Editing a minibinder against a GFA family protein

The target is a GFA family protein from Alphaproteobacteria.

Target sequence: MTQASKAREGQDHEGGCRCGQLRFRMTTPALFTAACHCRGCQRMSGGPYSLTVAVAADRFEVTEGETVIGGLHGADIAHFHCPHCLSWVFTRPTGMDFVNIRTPMLDDPSGFTPFLETCTKDRLEGVTTTAPHSYEAFPPMEEFGDLLATYAAGPGRTG

Starting binder sequence: GKKSITFGGIDLSTLTIAQISVIIARYLQNEEKRPLFYVDFGDQSPEIKEILDKYKKLYKKAKTEEEKAELKKEMIKEIKEVIKKAQ

In silico complex, binder last:
């Protein structure tokens, strides 16, 4: 079980924006996957929730094209979009060692289903996920470390 | 080493730097978009508490978003150094 998962670490997964001009590569393991139902994520994505796969910052690279910063942003956080089609592709919190990638922007997102879902108090009627960990707002801080450790030990980290 | 380093009640000594960054980012973004330094940090190791107190004072004096972003980067760097020494 864990030996097979470790053998798959370091695999590249590619993706890009709707029009194909902005391309990226991420390298497993992922840190977590999540669905966020908050109103902000609904508005930024235009969908029922945002979907994230997070990786260490040194495991992510833009391989083709340019980005533009959009969405609700400031000096503390930047949302990166394709300047042509405006797809929201990834997010960088300023100064942090991880990147939040929009899971649907992967060429094959199927291995990165949400492990955690947040802000279910804002969930649209009839919308569900398969996330095994579900929170009306955010996980209490004392639980969050355990969630990350559990994800890191599981098979989902490599897709 | 042997010393446990905590942030927000979480023992950071067994985590990777990337995992620690996720925890710090989540904690500092605060619930419901409250300002960075109004979040209850819970139980902190003395070294981490000293860093947070220092930057709380500096953050109150910052006048621009660029200054605030730079202070956040510096604080995170100091926290990472403390954690690396304990690991």

Every structure and binding outcome here comes from computation rather than measurement.

What happens when the binder changes from L to E at position 36? This is a loop residue, and its contacts are unknown because the starting design cannot be placed reliably on the target.

Result: The variant ranks far higher and becomes the parent sequence, the design on which further edits are made. E36 only grazes target K121. An acid may suit the neighborhood of a lysine better than leucine does, but so light a contact does not explain the size of the gain.

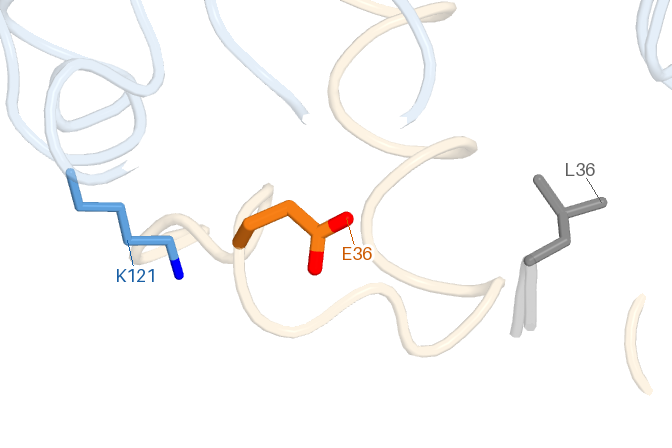
The L to E edit at position 36 near target K121, with the old binder overlaid on the new pose, the old side chain gray, the new one orange and target residues blue. Only one of the repeated predictions is pictured each time, with dashes for its possible hydrogen bonds; the text counts only contacts that most of the models share.

How does I to R at position 10 fare? In the parent sequence, this loop isoleucine rests against target M141.

Result: The variant is predicted to bind worse and is set aside. R10 reaches target G145 and forms a salt bridge with target D146, but leaves M141. An exposed charge pair probably fails to repay the lost hydrophobic contact.

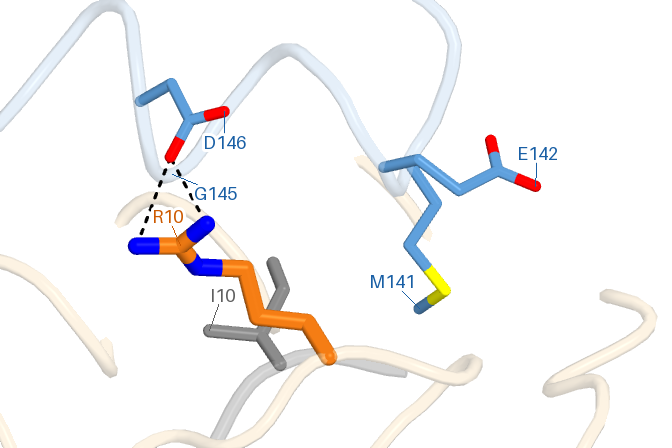
The I to R edit at position 10, with target M141, E142, G145 and D146.

What follows from S to D at position 21, L to S at position 28 and K to I at position 72? In helix 1, S21 lies against target M96, D97 and F98 and hydrogen bonds to D97, including its backbone, while L28 brushes M96. In helix 3, K72 touches target T94 and makes a salt bridge with target D76.

Result: The variant ranks far lower, has no dependable placement, and is dropped. Putting an acid beside target D97 and removing the positive partner of D76 are both plausible causes, but the edits cannot be separated here.

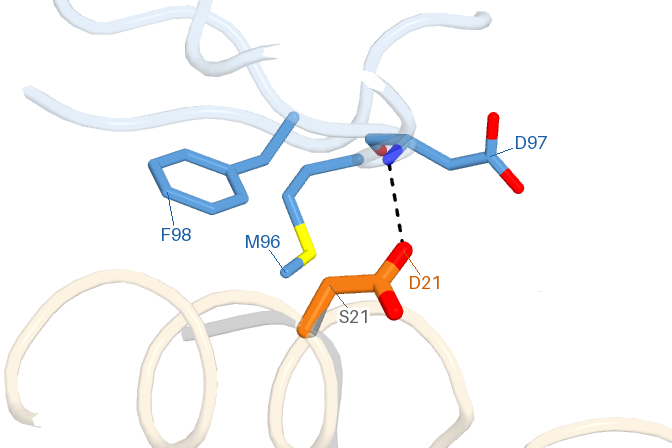
The S to D edit at position 21, with target M96, D97 and F98.

What is the effect of R to K at position 26 with E to D at position 32? R26, in helix 1, leans on target F138 and F144. The loop residue E32 sits near the like charge of target D76.

Result: The pair is computed to be highly unfavorable, with no reliable binding mode, and the parent sequence stays. Both edits preserve charge, so side-chain shape or reach may matter. Lysine might cover the aromatic rings less well than arginine, though either edit could be responsible.

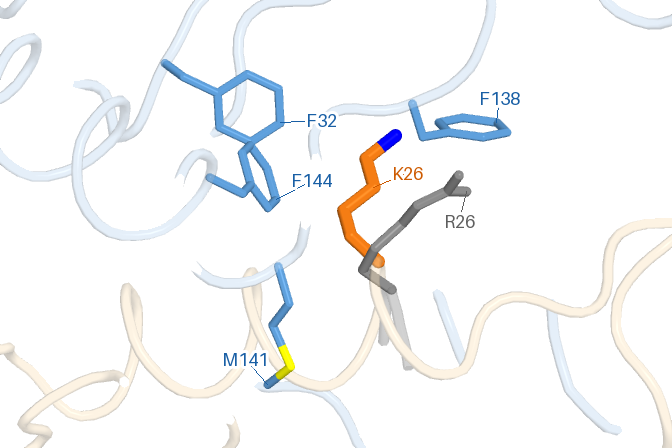
The R to K edit at position 26, with target F32, F138, M141 and F144.

How does the binder respond to I to R at position 10, R to M at position 26 and E to D at position 65? I10 touches target M141, R26 touches target F138 and F144, and E65 in helix 3 hydrogen bonds to the backbone of target A75.

Result: This variant is expected to be a weaker binder and is not kept. Its position on the target is uncertain. Arginine at position 10 was unfavorable alone and may contribute here, leaving the value of the other edits open.

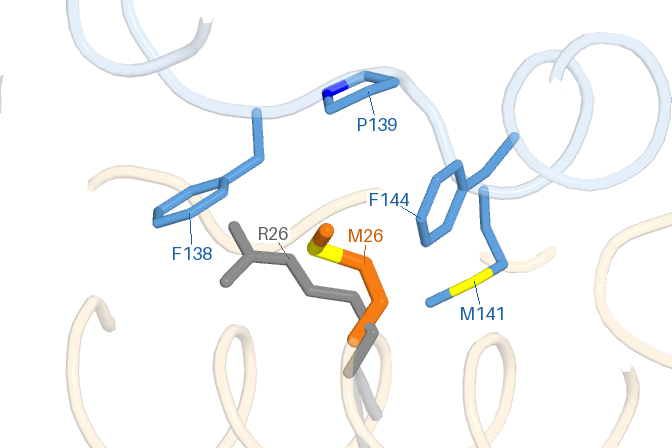
The R to M edit at position 26, with target F138, P139, M141 and F144.

What do M to Q at position 75 and I to M at position 76 do? Both are in helix 3, where M75 has no lasting target contact and I76 sits against target G95 and M96.

Result: The variant is superior by the score and becomes the parent sequence. Q75 stays clear of the target, and M76 keeps the same partners. Elsewhere, binder I10 gains target G145 and binder I24 loses its close contact with target M96. Flexible methionine may fit this loop surface better than branched isoleucine, but neither edit is tested alone.

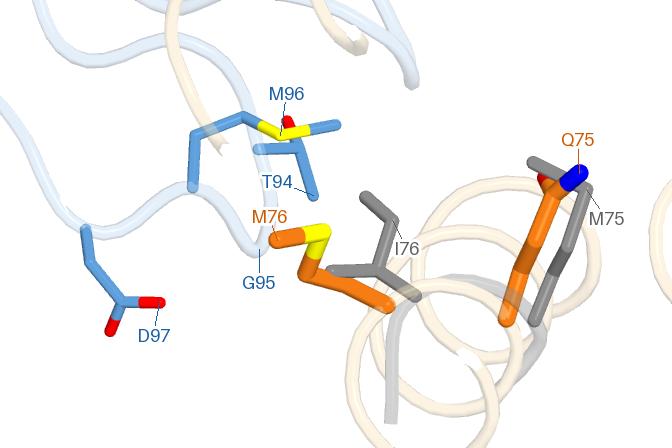
The I to M edit at position 76 and M to Q edit at position 75, with target T94, G95, M96 and D97.

What comes of S to V at position 21 and I to V at position 23? In helix 1, S21 hydrogen bonds to target D97 between M96 and F98, and I23 meets target L148.

Result: The variant is predicted to bind far worse, cannot be docked with confidence, and is discarded. Valine lacks the hydroxyl of serine and is shorter than isoleucine, so a lost hydrogen bond, looser packing or both could be to blame.

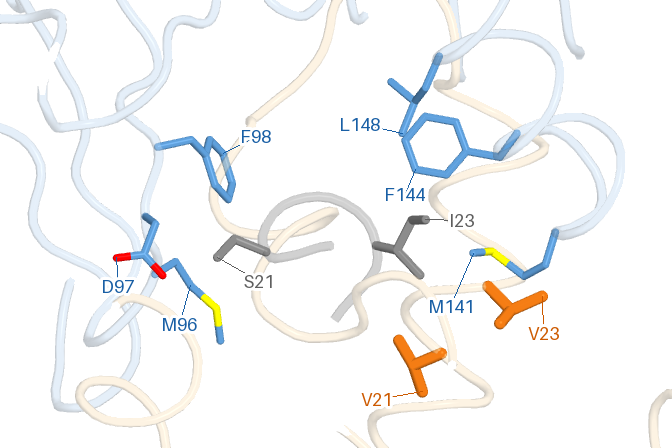
The S to V edit at position 21 and I to V edit at position 23, overlaid on the earlier design's pose, with target M96, D97, F98, M141, F144 and L148.

Where does the design stand after A to S at position 25, R to M at position 26 and E to D at position 65? A25, in helix 1, contacts target M96 and F98. R26 lies on target F138 and F144, and E65 hydrogen bonds to the backbone of target A75.

Result: The variant ranks higher, and all three edits enter the parent sequence. S25 keeps its partners, M26 adds target M141, and D65 touches A75 without the hydrogen bond. Binder F37 gains target A137 and F138, and binder E36 gains a backbone hydrogen bond to target K121, while binder A69 loses A75.

Methionine plausibly suits the hydrophobic patch, although no edit is isolated. The same edits at positions 26 and 65 appeared in a lower-ranking variant with R10 and a different parent sequence, so their value may depend on context.

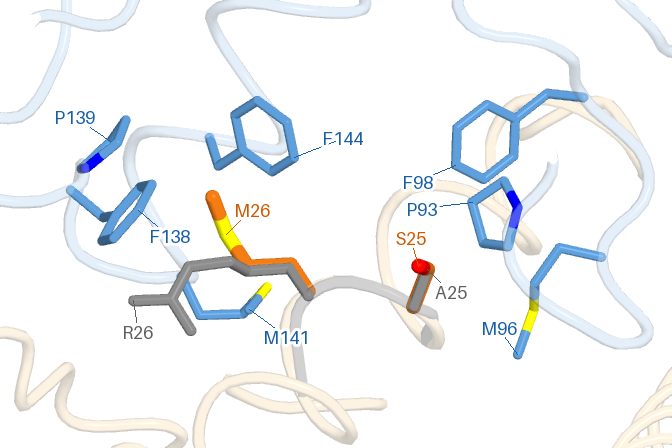
The R to M edit at position 26 and A to S edit at position 25, with target M96, F98, F138, M141 and F144.

What about S to D at position 21, Q to T at position 29 and K to L at position 33? S21 contacts target M96 through F98 and hydrogen bonds to the D97 backbone. Q29, in helix 1, skims target I77 and P93, and the loop residue K33 has no consistent partner.

Result: The variant is inferior by the score and is not carried forward. T29 meets target D76 and L33 meets target F138. D21 keeps the backbone hydrogen bond but brings its charge close to target D97, while binder I17 loses contact with D97. Repulsion may outweigh the added contacts.

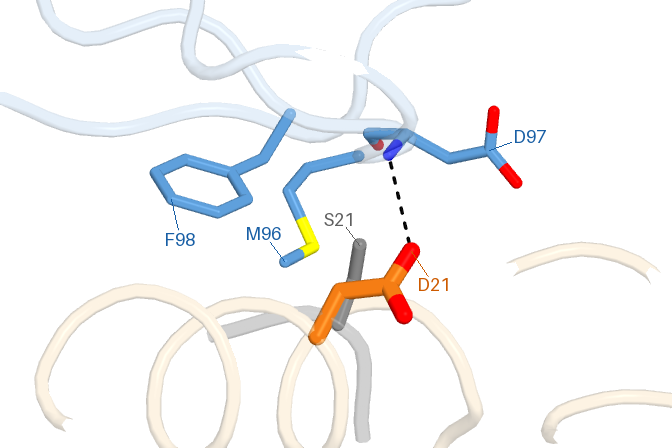
The S to D edit at position 21, beside target M96, D97 and F98.

How does I to L at position 24 compare? This helix 1 residue has only a glancing contact with target M96.

Result: The edit is computed to be unfavorable, so I24 stays. L24 touches M96 just as lightly. Other contacts shift, with binder V39 moving from target F138 to M141 and binder E36 losing its hydrogen bond to target K121. The altered branching may change the binder's internal packing, but the local contact offers no explanation.

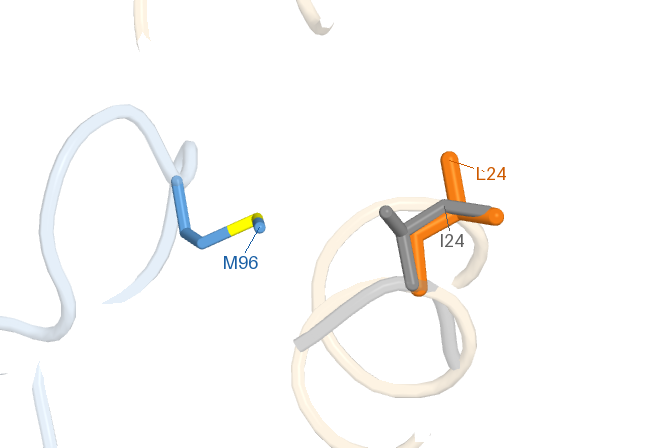
The I to L edit at position 24, with target M96.

What does L to I at position 52 do? L52 is in helix 2 and makes no persistent contact with the target.

Result: The variant ranks lower and is set aside. I52 also stays off the target, while binder K80 gains target D97 and binder K72 loses target T94. Any effect is presumably indirect, perhaps because isoleucine is less suited to a helix than leucine.

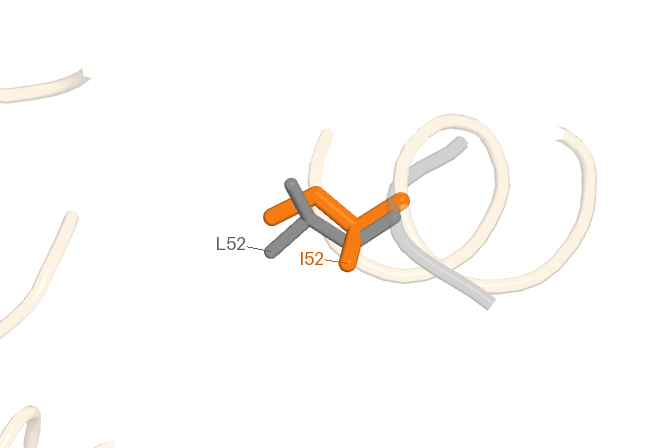
The L to I edit at position 52, with no target residue near enough to draw.

What is the outcome of K to H at position 72? K72, in helix 3, forms a salt bridge with target D76 and touches target T94.

Result: The variant is expected to be a stronger binder and becomes the parent sequence. H72 rests against both D76 and T94 without the salt bridge. Binder M26, N30 and A69 gain target P139, F138 and A75, respectively, while binder Y59 loses a hydrogen bond to D76. The compact ring may let the surfaces settle together more closely.

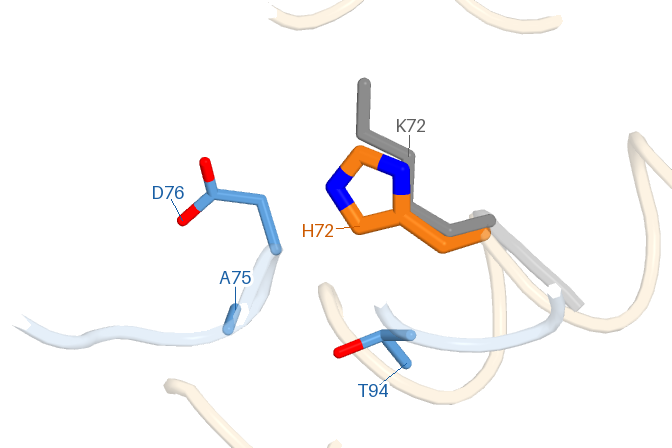
The K to H edit at position 72, with target A75, D76 and T94.

What happens with S to D at position 21 alone? S21 nestles against target M96, D97 and F98, hydrogen bonding to D97 and its backbone.

Result: The variant is predicted to bind far worse and is dropped, with no trustworthy placement on the target. This edit is therefore enough by itself to cause a large decline. The likely reason is that a hydrogen bond donor gives way to a negative charge facing another acid.

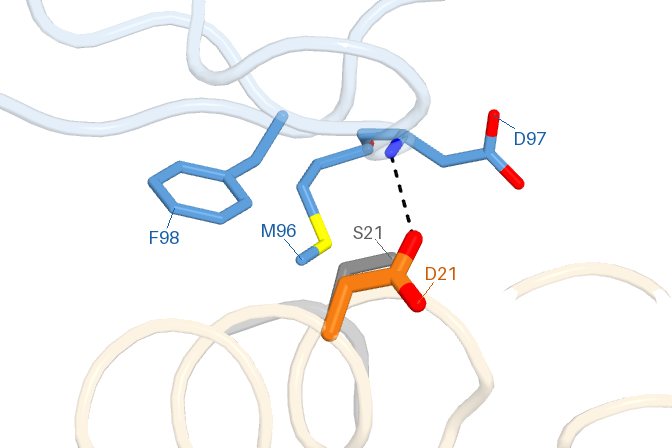
The lone S to D edit at position 21, with target M96, D97 and F98.

How do I to L at position 17 and H to N at position 72 fare together? I17, in helix 1, lies against target D97, and H72 lies against target D76 and T94.

Result: The variant is inferior by the score, and the parent sequence stands. L17 only brushes D97, while N72 hydrogen bonds to D76 and the T94 backbone. Binder Y59 regains its bond to D76, but binder M26 loses target P139, and binder N30 and R34 lose target F138. The lost packing may outweigh the hydrogen bonds, though either edit could cause it.

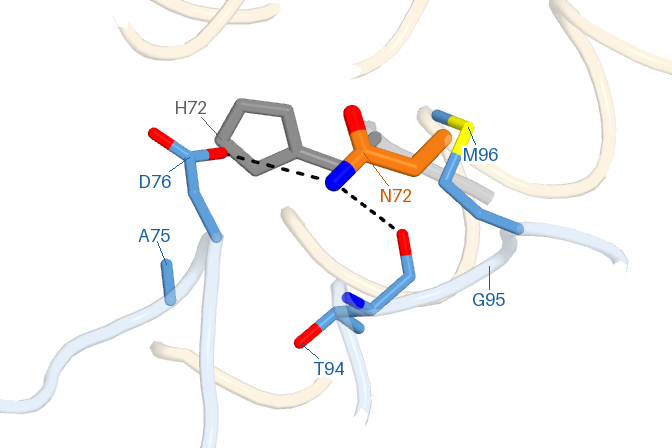
The H to N edit at position 72, with target A75, D76, T94, G95 and M96.

What follows from I to R at position 10 with S to D at position 21? I10 touches target M141 and G145, and S21 hydrogen bonds to target D97.

Result: The combination is computed to be highly unfavorable and is not kept. No convincing binding mode emerges. Each edit ranked lower alone, and their opposite charges apparently do not compensate for each other.

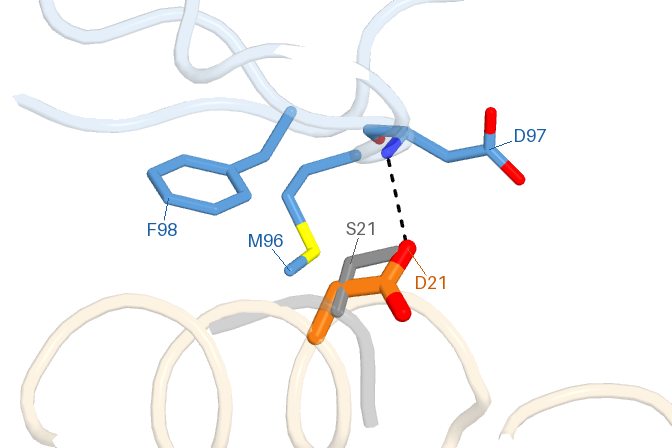
The S to D edit at position 21, shown with target M96, D97 and F98.

What is the effect of S to D at position 21 with L to S at position 28? S21 hydrogen bonds to target D97, and L28 lightly touches target M96.

Result: The variant ranks far lower, cannot be positioned reliably, and is discarded. D21 alone produces a large decline, so this says little about S28 except that it provides no rescue.

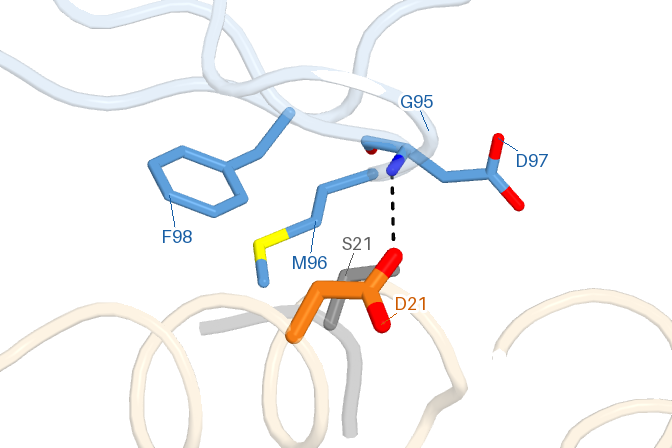
The S to D edit at position 21, with target G95, M96, D97 and F98.

The best design overall is the variant that introduced H72. It also carries S25, M26, E36, D65, Q75 and M76, ranks far higher than the start, and has a confidently predicted interface.

Final binder sequence: GKKSITFGGIDLSTLTIAQISVIISMYLQNEEKRPEFYVDFGDQSPEIKEILDKYKKLYKKAKTDEEKAELHKEQMKEIKEVIKKAQ

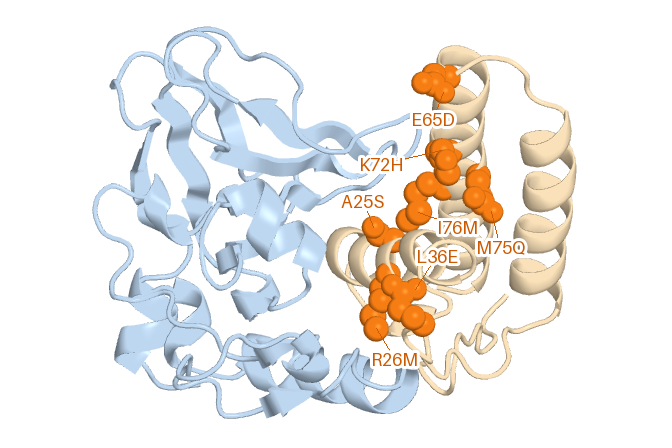
The whole final complex, with the target pale blue, the binder pale orange and side chains that differ from the start as orange spheres.

The predictions favor hydrophobic coverage of the target surface around F138, M141, F144 and L148. Binder F7, I10, V22, I23, M26, F37, V39 and F41 supply it, and binder D40 adds a backbone hydrogen bond with M141. At target M96 through F98, they favor a small, neutral hydrogen bond donor at binder position 21, with another small residue at position 25.

Along target A75, D76 and T94 through M96, the favored design fits helix 3 closely, using histidine at position 72 and methionine at position 76. Binder K33 and K80 form salt bridges with target D76 and D97, respectively. Glutamate is favored over leucine at binder position 36, although it has no steady contact in the final model.

The predictions argue most clearly against an acid at binder position 21, and also against trading I10 for arginine. Even swapping isoleucine and leucine at positions 24 and 52 is disfavored. Across these variants, an added salt bridge or hydrogen bond tends not to help when existing packing is lost along with it.